Scientist: The target is a bacterial hydrogenase maturation protease.

Target sequence: MSGEKIKKILIFGYGNVLRGDDGLGQMLSEKIEALRLEGVTCESDIQLEIEDSAIAAEHGIIVFADSSVDCKEPYEFTKLSPKESVSITSHSVAPEGILHLAGLCFNSSVQGYLLAIRGYEFNFFVDRISKQAEQNLNEAFEFLKGFISDNCEIHI

Starting minibinder: MSEREERRREKRRRFLVELMGEEELEIYEGLSDEELRERFIRKLREAAEAGDKVGVVRIIIIYAVMLSDKPREERERLLEELLEELNR

All structures and binding effects discussed here are computed predictions, not measurements.

What does I60→V do in the binder's fourth helix?

Colleague: Predicted binding is essentially unchanged. Isoleucine only grazes target I88, and valine, one carbon smaller, does the same. The starting design remains our template, the best so far, on which changes are made.

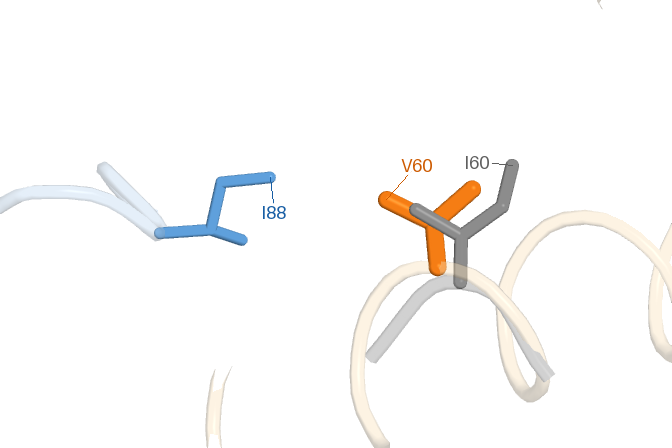
I60→V beside target I88, with the old side chain gray, the new one orange and target residues blue. Here and below, any dashes link polar atoms that lie close in one sampled model; only those that persist from model to model count as bonds in the text.

Scientist: What about L19→F + R58→A, in helices 1 and 4?

Colleague: That design is expected to be a much weaker binder. L19 rests against target C105 and F106, which phenylalanine hardly touches. R58 contacts target C105 and hydrogen-bonds to target N107 and the L104 backbone, whereas alanine merely brushes L104. Either change could be responsible.

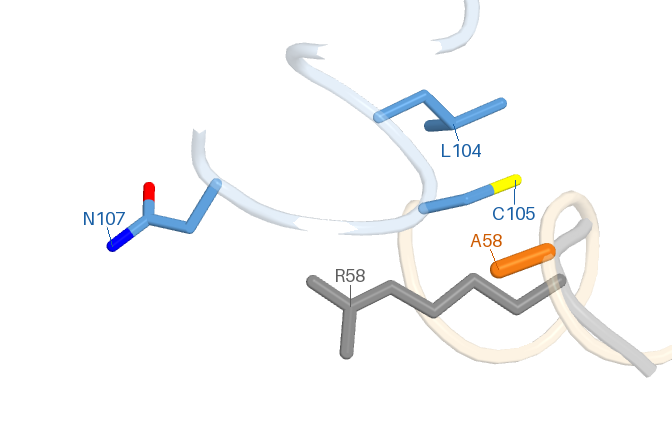
R58→A with target L104, C105 and N107.

Scientist: And I61→V, in helix 4?

Colleague: Predicted binding is improved, and this becomes the template. Isoleucine sits against target C105, while valine lightly touches target I50, I88 and L101. Binder R8 gains salt bridges to target D45, E51 and D52, although binder K11 and R14 lose some contacts. The smaller side chain may let helix 1 settle better against that acidic patch.

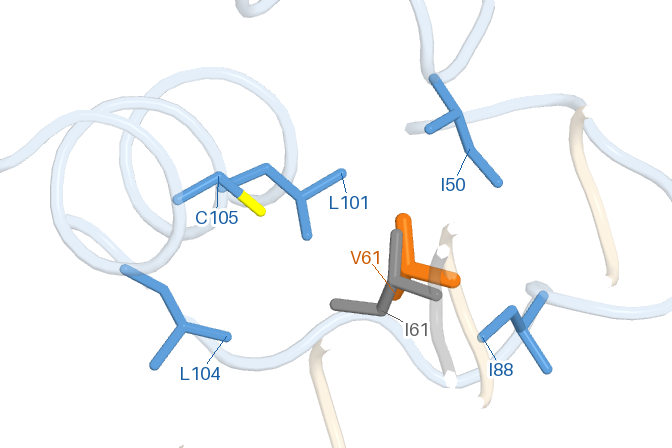
I61→V among target I50, I88, L101, L104 and C105.

Scientist: How does V65→Q + L79→Q fare, in helices 4 and 5?

Colleague: It is far inferior by the score. In the template, V65 meets target I50 and L79 meets target T89. With both glutamines, the binder cannot be placed reliably. Polar amides may be costly to bury there, but their effects can't be separated.

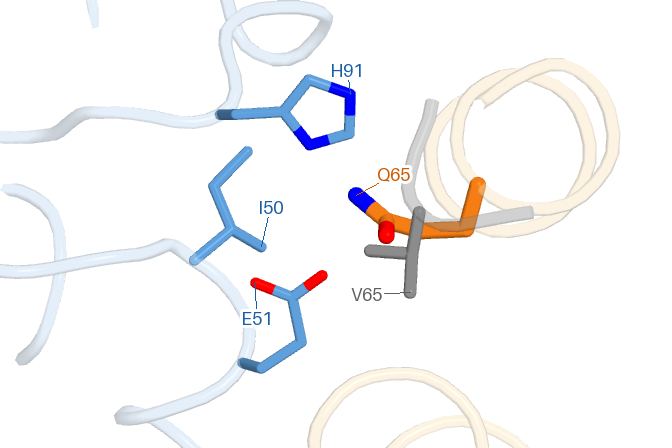
V65→Q with target I50, E51 and H91.

Scientist: What happens with R7→E, in helix 1?

Colleague: Predicted binding is greatly reduced. Neither the template's arginine nor the glutamate holds a steady target contact, yet salt bridges disappear from binder R4 to target E49 and from binder R8 to target E51 and D52. Reversing a charge near so acidic a surface plausibly weakens the whole helix's attraction.

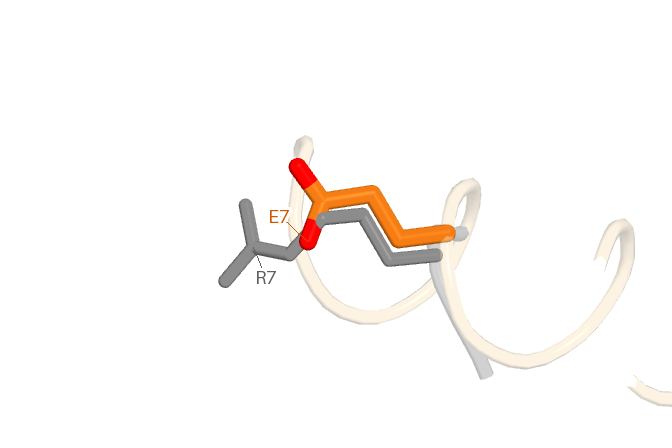
R7→E, with no target residue close enough to draw.

Scientist: And R12→N, further along that helix?

Colleague: A much weaker binder is expected. R12 lies against target E51 and forms salt bridges with it and target E49. The shorter, neutral asparagine keeps no lasting contact, and the binder sits differently, suggesting that those bridges help orient it.

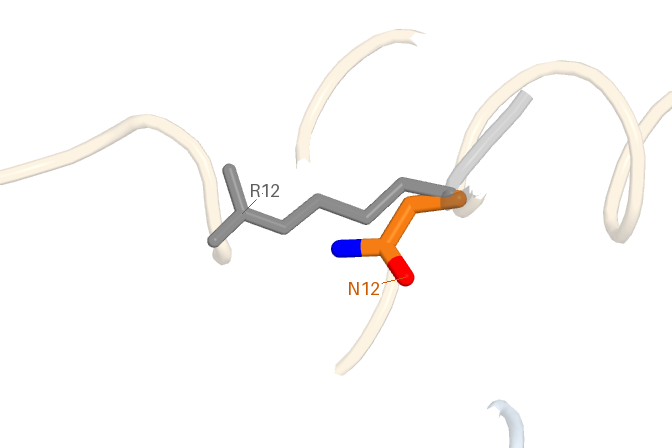
R12→N, with the old binder laid onto the new pose and no target residue near enough to draw.

Scientist: What does R14→F do, also in helix 1?

Colleague: By the score, it is far inferior. The salt bridge to target E58 goes, and the ring finds no stable partner. The binder shifts, its R4 leaving target D45, I46 and E49 for target E33.

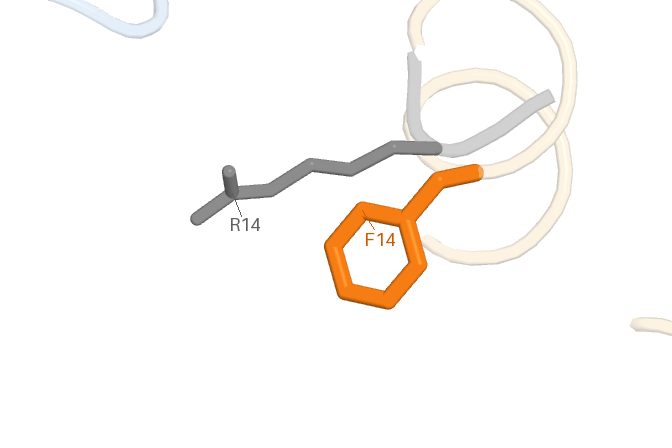
R14→F, with the old binder overlaid on the new pose and no target residue within drawing range.

Scientist: How about L36→A, in helix 3?

Colleague: Predicted binding is sharply reduced. Neither residue consistently touches the target, so direct contacts don't explain it. Binder R8 loses contacts with target D45, E49 and E51 while others form elsewhere. Perhaps leucine supports the binder's own fold.

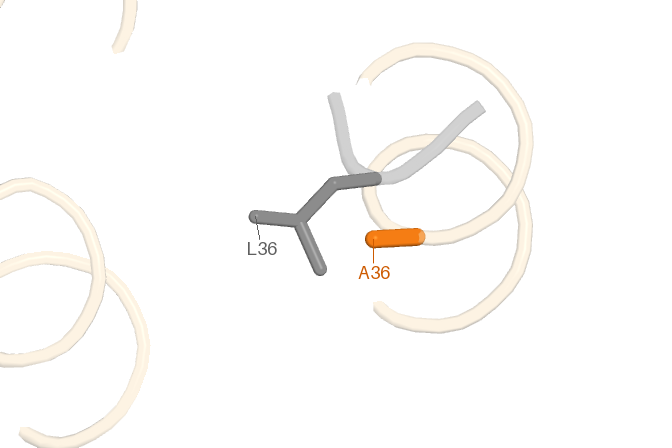
L36→A, with no target residue nearby to show.

Scientist: What comes of R12→W?

Colleague: This design is expected to be a far weaker binder. Tryptophan lies against target E51, A54 and I55, but arginine's two salt bridges are gone and the binder shifts. Together with the asparagine result, that suggests charge matters more here than bulk.

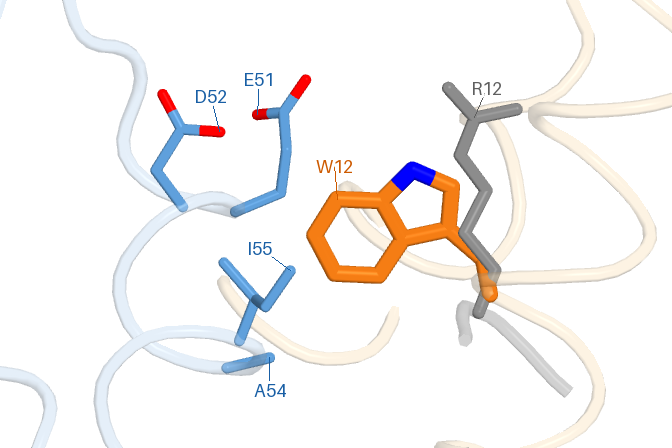
R12→W with target E51, D52, A54 and I55, the old binder laid onto the new pose.

Scientist: And R8→D + R58→A?

Colleague: Predicted binding is heavily reduced, and no dependable arrangement emerges. In the template, R8 bridges to target D45, E49, E51 and D52, while R58 hydrogen-bonds to the backbone of target L104. Those acids would probably repel aspartate, though neither change is tested alone.

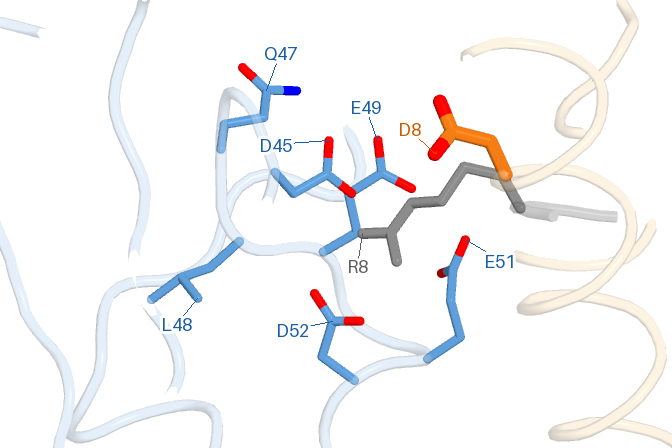
R8→D with target D45, Q47, L48, E49, E51 and D52.

Scientist: What about R14→F + R72→P, in helices 1 and 5?

Colleague: The pair is superior by the score and joins I61→V in the template. F14 trades the salt bridge with target E58 for packing against target A54 and E58. P72 rests on target H91, whereas R72 has no steady partner. Binder R7 also gains a salt bridge to target E43, and binder R8 a hydrogen bond to the backbone of target Q47. Since R14→F alone fares badly, proline appears to make the difference, but whether it would help alone is unknown.

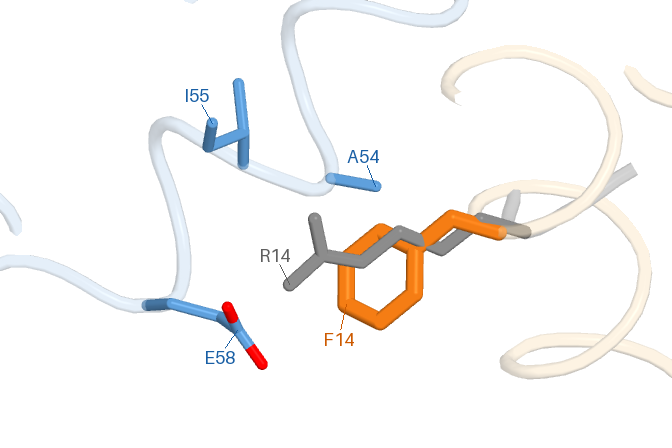
R14→F with target A54, I55 and E58.

Scientist: How does E18→K do, in helix 1?

Colleague: It is expected to be a weaker binder than the new template. Lysine keeps glutamate's contact with target F106 and adds a salt bridge to target E58. However, binder R8 loses its links to target D45 and Q47, which may outweigh the gains here and elsewhere.

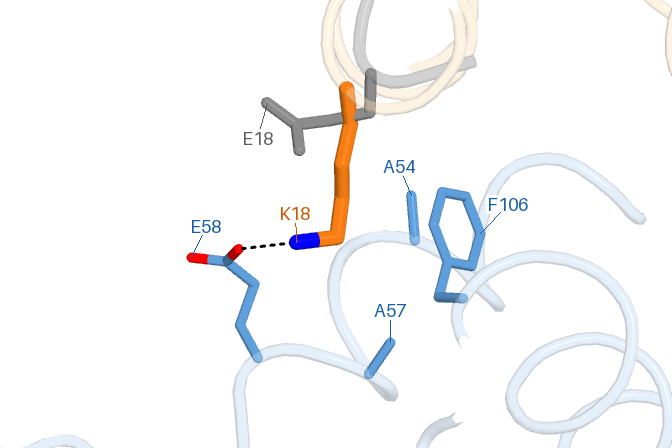
E18→K with target A54, A57, E58 and F106.

Scientist: And L79→Y?

Colleague: Predicted binding is greatly reduced. Leucine nestles against target T89, but with tyrosine the binder's placement is uncertain. The larger, more polar side chain may not fit.

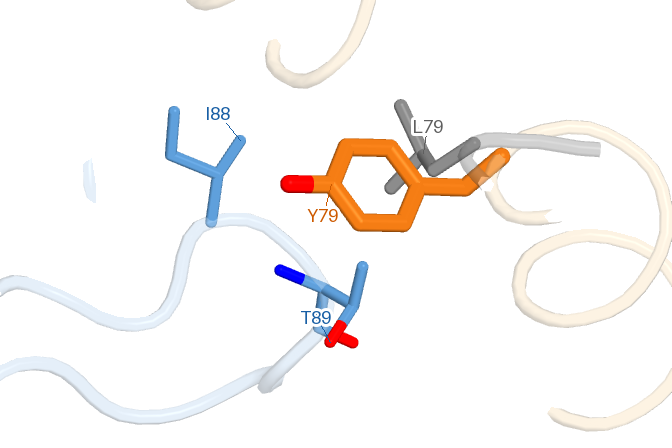
L79→Y near target I88 and T89, the variant laid onto the earlier design's pose.

Scientist: What does F15→Y do, in helix 1?

Colleague: That design is far inferior by the score. F15 sits among target I50, E51, A54 and F106, a largely nonpolar patch. Tyrosine adds just a hydroxyl, yet no convincing complex results, perhaps because that group lacks room or a hydrogen-bond partner.

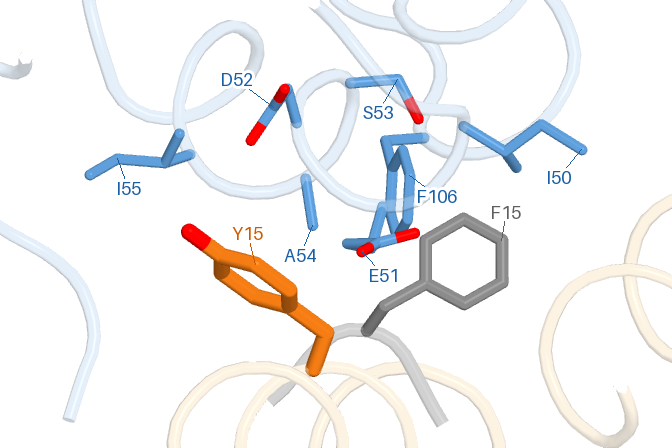
F15→Y with target I50, E51, A54, F106 and their neighbors, the variant laid onto the earlier design's pose.

Scientist: And R4→Y, near the start of that helix?

Colleague: A much weaker binder is expected. Arginine leans on target D45, while tyrosine hydrogen-bonds to it and touches target I46. Meanwhile, binder R12 loses both salt bridges and binder E18 approaches the like-charged target E58, which probably costs more than the new contacts bring.

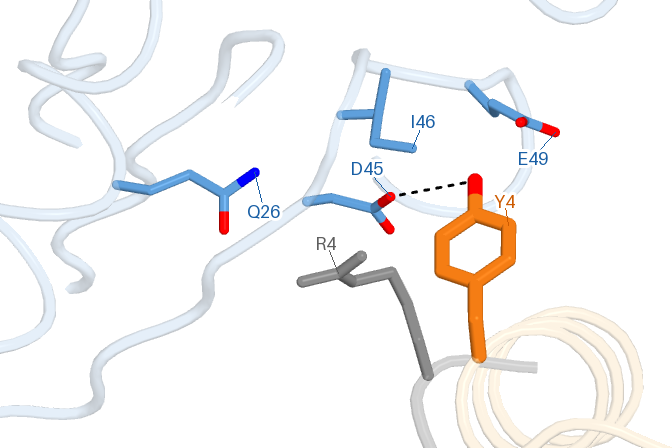
R4→Y with target Q26, D45, I46 and E49.

Scientist: Which design is best overall?

Colleague: The one carrying R14→F + I61→V + R72→P. It is expected to be a far stronger binder than the starting design, and its interface is modelled with confidence.

Final sequence: MSEREERRREKRRFFLVELMGEEELEIYEGLSDEELRERFIRKLREAAEAGDKVGVVRIIVIYAVMLSDKPPEERERLLEELLEELNR

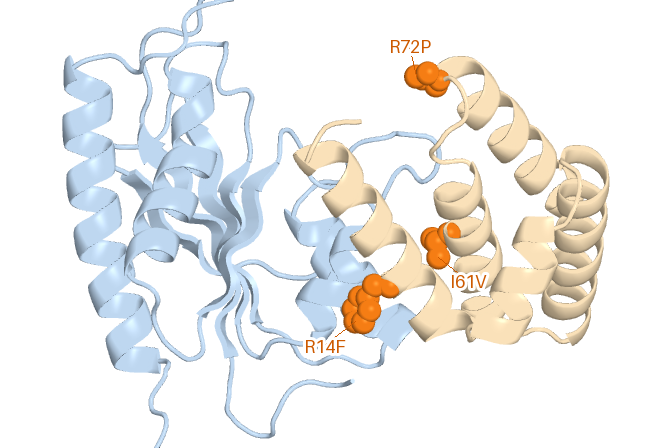
The whole final complex, with the target pale blue, the binder pale orange and side chains that differ from the start as orange spheres.

Scientist: So what does this target want from a binder?

Colleague: The predictions favor a positively charged helix 1 facing target E43, D45, E49, E51 and D52. Binder R8 and R12 are central, supported by R4, R7 and K11.

They also favor closely fitting nonpolar side chains: binder F15 and L19 around target F106, binder V65 on target I50, and binder L79 on target T89. Valine is preferred to isoleucine at binder position 61, and phenylalanine at 14 is favored only alongside proline at 72.

They argue against adding acids near the acidic patch, replacing binder R4 or R12, putting tyrosine at binder position 15 or 79, and trimming binder L36. A new local contact can still come with reduced predicted binding when the surrounding salt bridges are disturbed.